The target is ADP-ribose pyrophosphatase from Clostridiales Family XVII. Incertae Sedis.

Target sequence: METRRGPGRQVFRGRALAVRVDPVWVRGRPATREVVERVPAVAVVAEAARRRLVVIRQWRWAVGEPLWEIPAGKIDAGEAALTAAVRELQEETGFLAGDCRPVLSMYPSPGYTTERIDLFYARDLRAGAPQPDEEEEIGVELWDEDRIRRALAAGEVRNAVTLLGLYWWLDQMRG

Starting minibinder sequence: SRSTGPGGRIRDREDAAFNRRLRAVYEYYFRRYRRAKKKMRLAAEAGDAETFRFYKAEFERLTREFLEAAQALLDQ

Folding the sequences together gives this model.
Amino acid sequence: METRRGPGRQVFRGRALAVRVDPVWVRGRPATREVVERVPAVAVVAEAARRRLVVIRQWRWAVGEPLWEIPAGKIDAGEAALTAAVRELQEETGFLAGDCRPVLSMYPSPGYTTERIDLFYARDLRAGAPQPDEEEEIGVELWDEDRIRRALAAGEVRNAVTLLGLYWWLDQMRG
Amino acid sequence: SRSTGPGGRIRDREDAAFNRRLRAVYEYYFRRYRRAKKKMRLAAEAGDAETFRFYKAEFERLTREFLEAAQALLDQ
Repeated sequence: METRRGPGRQVFRGRALAVRVDPVWVRGRPATREVVERVPAVAVVAEAARRRLVVIRQWRWAVGEPLWEIPAGKIDAGEAALTAAVRELQEETGFLAGDCRPVLSMYPSPGYTTERIDLFYARDLRAGAPQPDEEEEIGVELWDEDRIRRALAAGEVRNAVTLLGLYWWLDQMRG
Repeated sequence: SRSTGPGGRIRDREDAAFNRRLRAVYEYYFRRYRRAKKKMRLAAEAGDAETFRFYKAEFERLTREFLEAAQALLDQ
């Protein structure tokens, strides 16, 4: 078990993240740990009519590629995770969920970031007003089971939380 | 072994066509939403109430049109 050797020191703070360096003891020897601080986020497996999932296409600057993803976004200060899930789905896609429930909570990269992602399952979708960010360009598609399976088999989905959500949904269909 | 079967290929083309139309609806309206929101913000910052009201009405019109177009696709 690693233990704190002293207070952490923030070395960067930006719009999207902060970085701190924590002094720690590792097996009785001094070391440091670099930690990327991120607020929690939500991701939504959103099922439209005829068992089709809402999937979006976004450019991801950090990896220099567009990625297929389930809707996701940060939880605002003071906002409940369920509220954030419904809000992010609507803002990015215009879909209003009639039912939305928690599925699981995950750490996408605990080796260096505090980020936690809470996964939700939304159903009974209806059209509502989207509120896209002024700077975001988002493509929206609906994928049925066959399209999902083809995408997974072809390696088209390379976002971790999206892989988890799609495989979770396929597993629910089996049983 | 030469193909996935006729039903699979027909469904693939139909799904691609549907999603092309869906993406076109989103591209058309999201571009115009972003423009209207930007113009409203700039008008508010400039104290230009007439321009603000114009783009607010535009945003409301775009919203009604999007709801109709999106629902029509969902009903397919």

Every structure and every effect on binding described here is computed, not measured.

The first mutant carries F18->H in the binder's first helix, where the phenylalanine rests against target L142. By the model, it is about as likely to bind as the starting design, which remains the reference for comparison. The histidine only grazes target R52 and L142, so snug packing here may matter little.

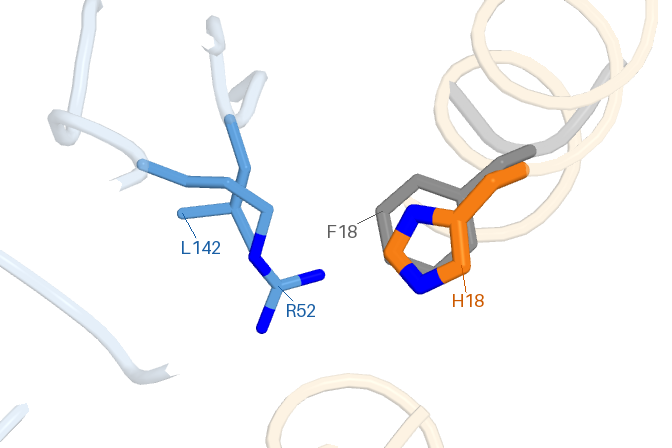
F18->H, with the old side chain in gray, the new one in orange and target R52 and L142 in blue. Only one of the repeated predictions is pictured each time, with dashes for its possible hydrogen bonds; a bond that most other predictions lack is treated as absent in the text.

The next mutant pairs D15->N with F66->N. Binder D15 lies near the like-charged target D144, while F66, on the second helix, leans on target P130. The model finds this mutant far less likely to bind and cannot place it reliably. Losing an aromatic ring against proline is a plausible cause, although the swaps are not tested separately.

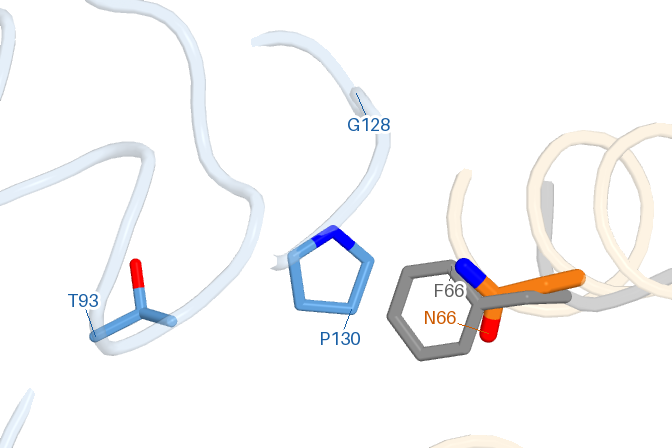
F66->N beside target T93, G128 and P130.

D12->R reverses the charge of a first-helix residue that forms a salt bridge with target R150. Binding becomes more likely by the model, and this mutant is the new reference. The arginine lies against R150 despite their shared charge. Farther along, binder Y26 and Y29 gain target P130, and binder F30 trades target E92 for I138. Altered packing may outweigh the lost salt bridge.

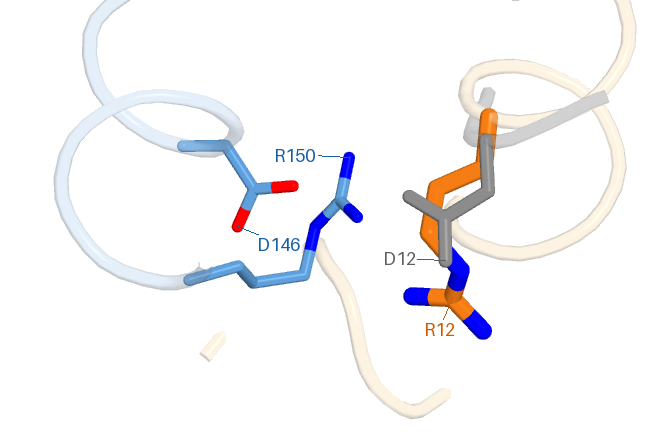
D12->R beside target D146 and R150.

L22->W enlarges a first-helix side chain that touches target E141. This mutant is predicted to be far less likely to bind than the reference. No dependable pose emerges, perhaps because the bulky indole cannot fit against the target's strand.

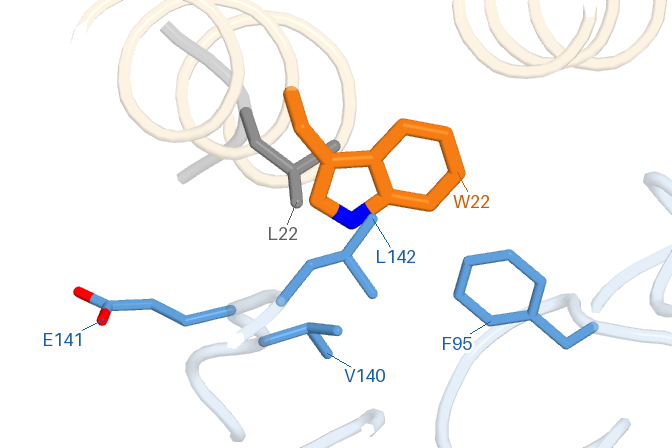
L22->W with target F95, V140, E141 and L142.

D15->P and Y29->F come together, replacing the aspartate near target D144 and the tyrosine on target P130. The model rates binding less likely. The proline hardly reaches D144, the phenylalanine has no lasting partner, and binder R12 leaves target R150. Proline may distort the first helix, though the missing hydroxyl could also contribute.

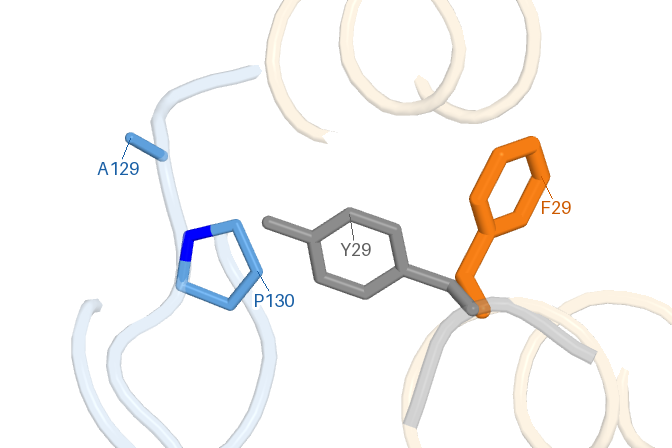
Y29->F near target A129 and P130.

F30->Y adds a hydroxyl to a first-helix ring nestled among target P130, P132 and I138. The result is less likely to bind, by the model. The tyrosine keeps that packing and even hydrogen bonds to the I138 backbone, so the contacts do not explain the decline.

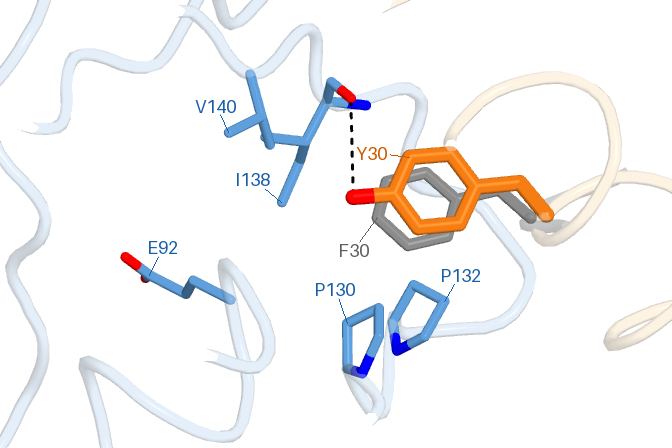
F30->Y among target E92, P130, P132 and I138.

S3->Y and N19->M alter a loop serine that hydrogen bonds to target D146 and a first-helix asparagine that touches target E141 and hydrogen bonds to the backbone of target L142. Modelled binding is far less likely, with no trustworthy placement. Methionine cannot reproduce the amide's bond, which may be the reason, but the tyrosine could share the blame.

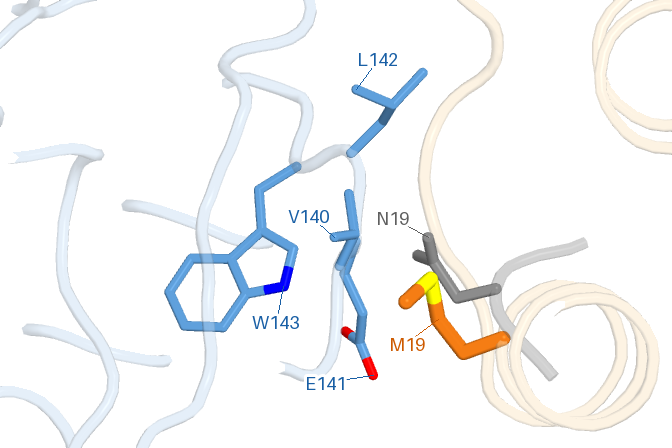
N19->M laid onto the reference's pose, with target V140, E141, L142 and W143.

Another mutant combines N19->G with Y29->Q, changing that same asparagine and the ring on target P130. It is far less likely to bind in the model, which settles on no pose. Glycine removes the side-chain hydrogen bond and tends to loosen helices, while glutamine gives up aromatic packing. Either swap could be costly.

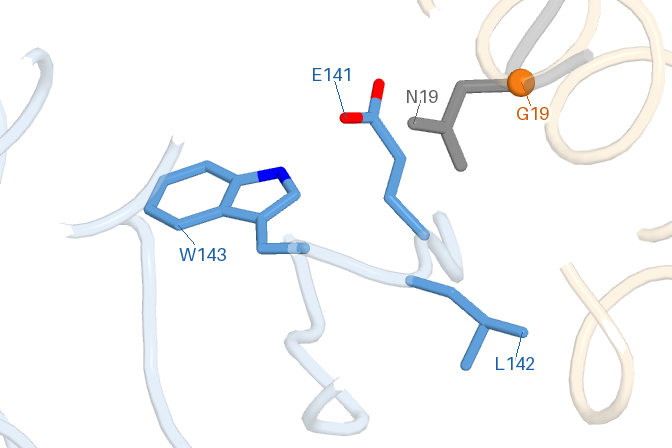
N19->G laid onto the reference's pose, with target E141, L142 and W143.

Y26->T and L74->V shorten a side chain on each helix. The tyrosine hydrogen bonds to the backbone of target T93 and fits against T93, P130 and V140, while the leucine meets target F95. The predicted chance of binding falls sharply. Valine still reaches F95, but threonine keeps only V140, which points to the lost tyrosine without proving it responsible.

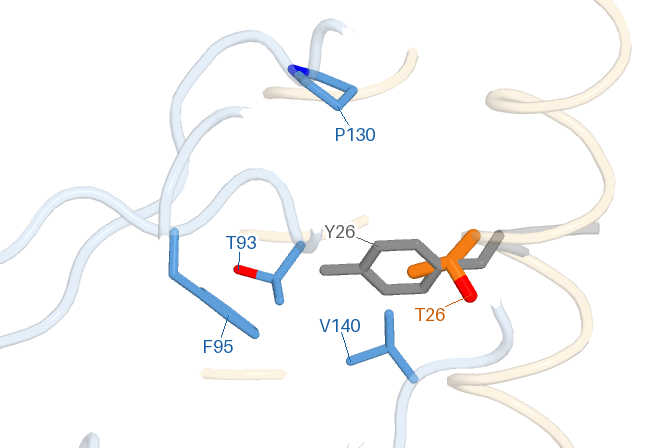
Y26->T with target T93, F95, P130 and V140.

S3->R changes only the loop serine bonded to target D146. The model sees essentially no change in the likelihood of binding, and the reference stands. Arginine finds no stable contact, suggesting that the serine's bond is dispensable.

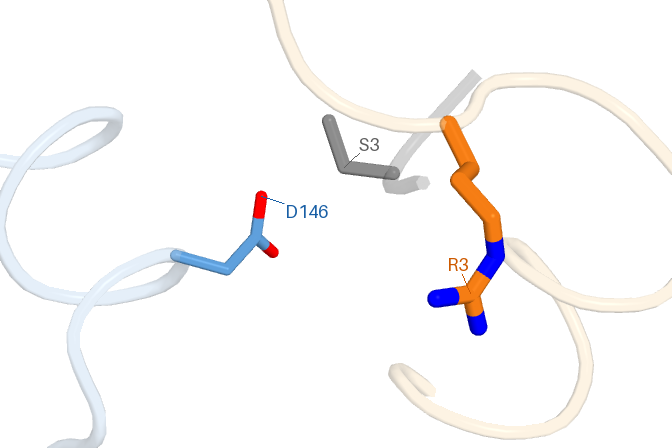
S3->R near target D146.

In the mutant with Y33->L and L67->I, the old first-helix tyrosine lies on target Q131 and P132, and the old second-helix leucine on target G128 and A129. This pair is more likely to bind, by the model, and joins D12->R in the reference. Binder L33 retains P132, I67 shifts to target A127 and G128, and binder F30 gains target E92 and T93. The helices may seat better around the target's loop, though neither swap can be credited alone.

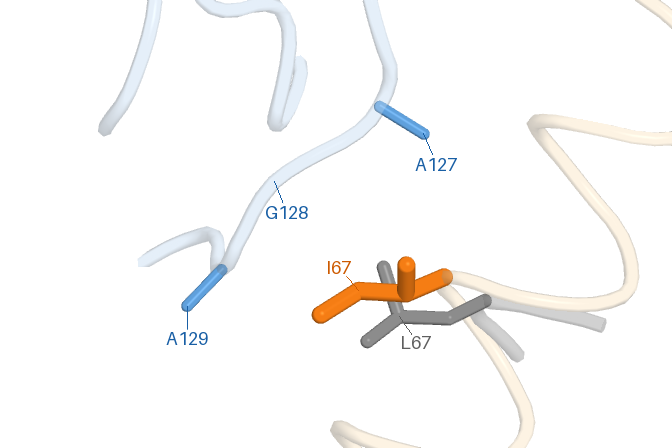
L67->I beside target A127, G128 and A129.

K38->R keeps the positive charge of a first-helix residue that touches target E134. Predicted binding is about as likely as before, so lysine stays. The arginine merely brushes E134 and seems to add nothing.

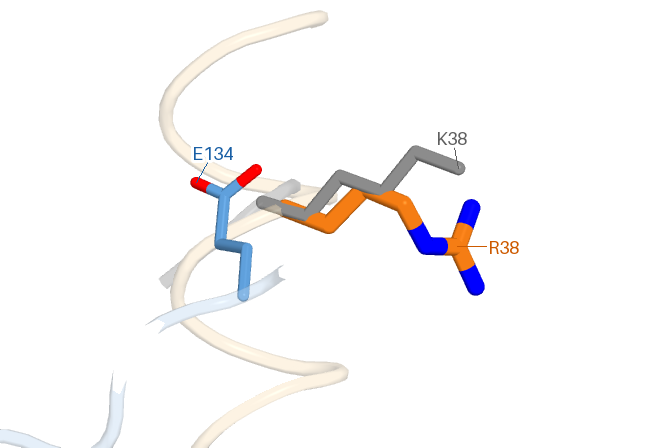
K38->R beside target E134.

L22->I and A70->M change the leucine against target E141 and L142 and a second-helix alanine just within reach of target A127. The model puts this mutant level with the reference, and neither swap is kept. Isoleucine only skims target V140, E141 and L142, while methionine meets target F95 and binder D15 forms a salt bridge with target R52. Gains and losses may cancel.

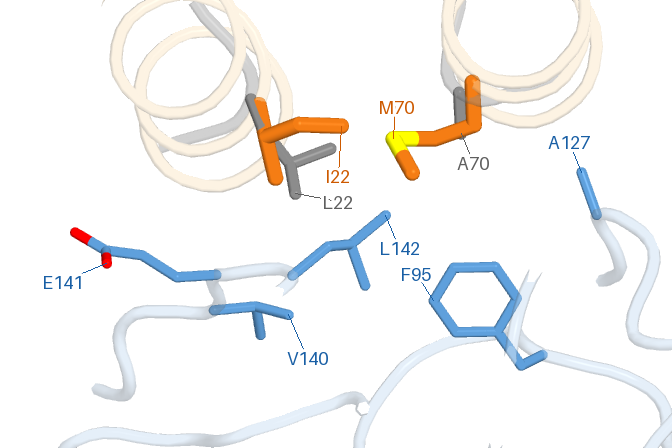
L22->I and A70->M with target F95, A127, V140, E141 and L142.

K37->V and Q71->W replace a polar residue on each helix. The lysine hydrogen bonds to target Q131 and the P132 backbone and touches E134, and the glutamine bonds to the backbone of target A127. By the model, binding is far less likely. Valine scarcely meets E134, and tryptophan lies against target R126 and A127. Nonpolar contact apparently cannot make up for the lost hydrogen bonds.

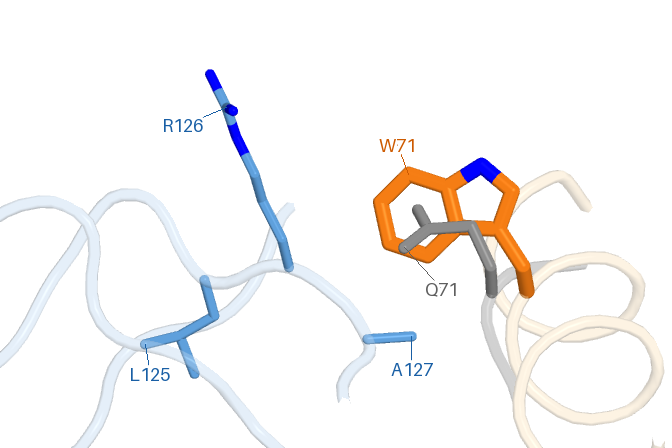
Q71->W beside target L125, R126 and A127.

D15->N returns alongside L33->D, removing the charge near target D144 and putting one where leucine covers target P132. The mutant comes out less likely to bind in the model. Asparagine hydrogen bonds to D144, but the new aspartate makes little contact with P132, and binder F30 loses target E92 and T93. A charge probably suits the proline's nonpolar ring poorly. Since a pose survives with D15->N here, F66->N looks the likelier culprit in the earlier pairing.

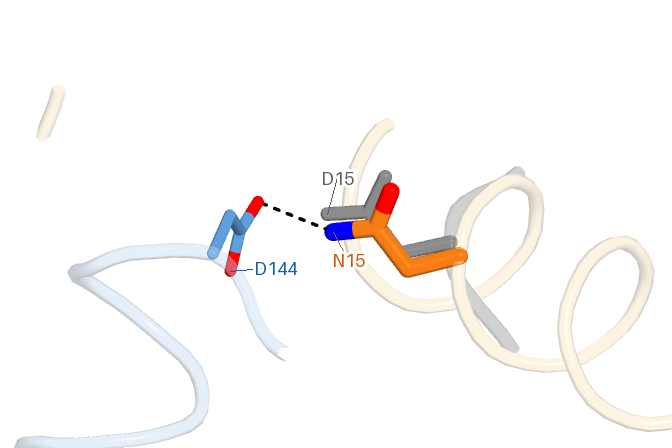
D15->N beside target D144.

N19->W and F66->L swap out the asparagine bonded to the target's L142 backbone and the ring on target P130. The model judges binding far less likely and offers no reliable arrangement. Tryptophan may crowd the strand, and leucine may cover the proline less well. Every mutant at either position fares badly, but each carries a second swap.

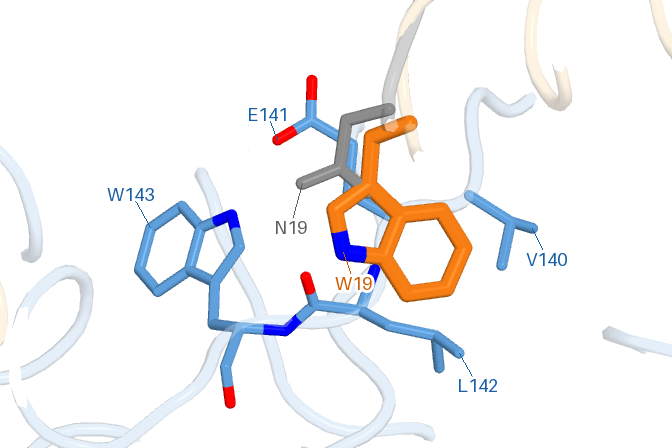
N19->W laid onto the reference's pose, with target V140, E141, L142 and W143.

F30->K puts a flexible, charged chain in place of the ring touching target E92, T93, P130, P132 and I138. Binding is less likely, according to the model. Lysine makes only glancing contact with target Q131 and P132, and binder R34 loses its bond to the backbone of target E136. Together with the tyrosine result, this suggests a preference for a wholly nonpolar ring.

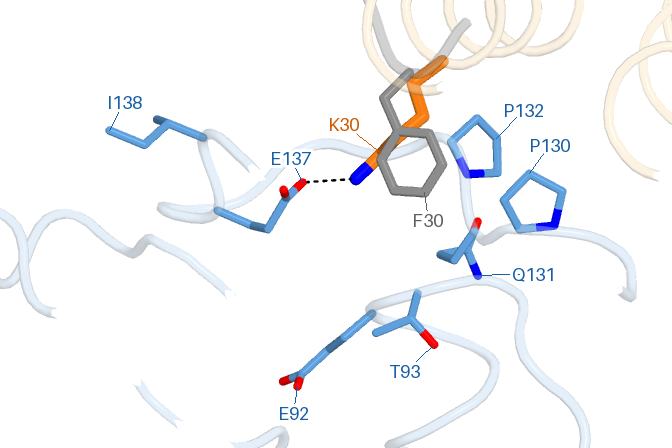
F30->K among target E92, T93, P130, Q131, P132 and I138.

L22->V and E68->P trim the leucine on target E141 and L142 and replace a second-helix glutamate that has no persistent target contact. The model makes this mutant more likely to bind, and it becomes the reference. Valine sits against target V140 and E141, while the proline stays unengaged. Binder F66 gains target G94, and binder L74 gains target L125. A smaller residue at 22 may let the binder settle closer, or proline may reshape the second helix, and the two effects cannot be separated.

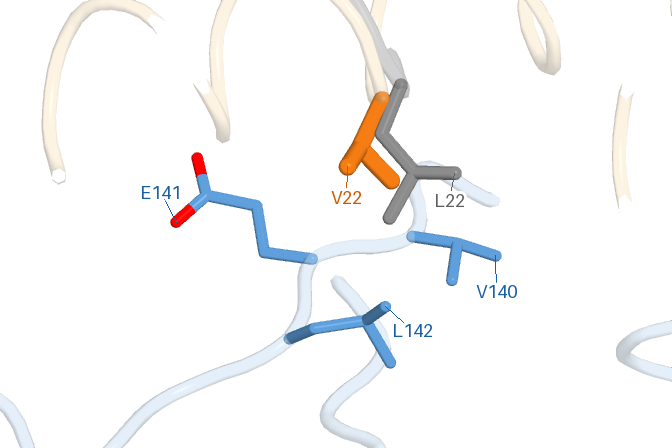
L22->V beside target V140, E141 and L142.

The best design overall carries D12->R, L22->V, Y33->L, L67->I and E68->P. By the model, it is far more likely to bind than the start, and its interface is predicted with confidence.

Final sequence: SRSTGPGGRIRRREDAAFNRRVRAVYEYYFRRLRRAKKKMRLAAEAGDAETFRFYKAEFERLTREFIPAAQALLDQ

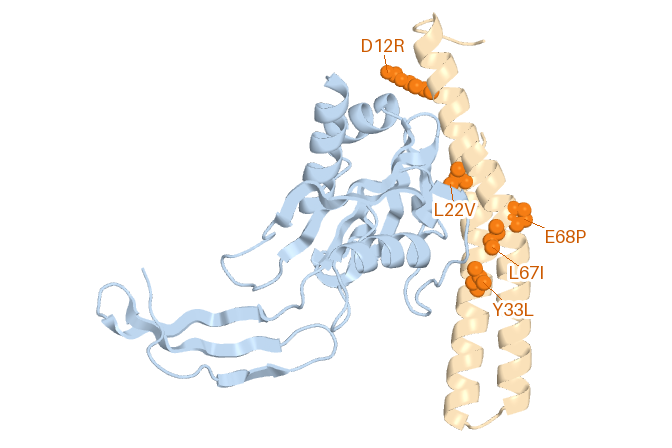
The final complex, with the target in pale blue, the binder in pale orange and side chains that differ from the start as orange spheres.

Against this target, the predictions favor nonpolar packing around the target's P130 and P132, flanked by hydrogen bonds to its backbone. On the binder, that means phenylalanine at 30 and, judging from paired swaps, phenylalanine at 66, leucine at 33 and isoleucine at 67. Binder N19, Y26, K37 and Q71 bond to the backbone of target L142, T93, P132 and A127, respectively, and all appear worth keeping, again on paired evidence. Binder position 22 seems to suit a compact aliphatic residue, and position 12 does better with arginine than aspartate, while 3, 18 and 38 tolerate at least some change. The predictions argue against tryptophan at 22 and a hydroxyl or positive charge at 30, and less certainly against aspartate at 33 and proline at 15.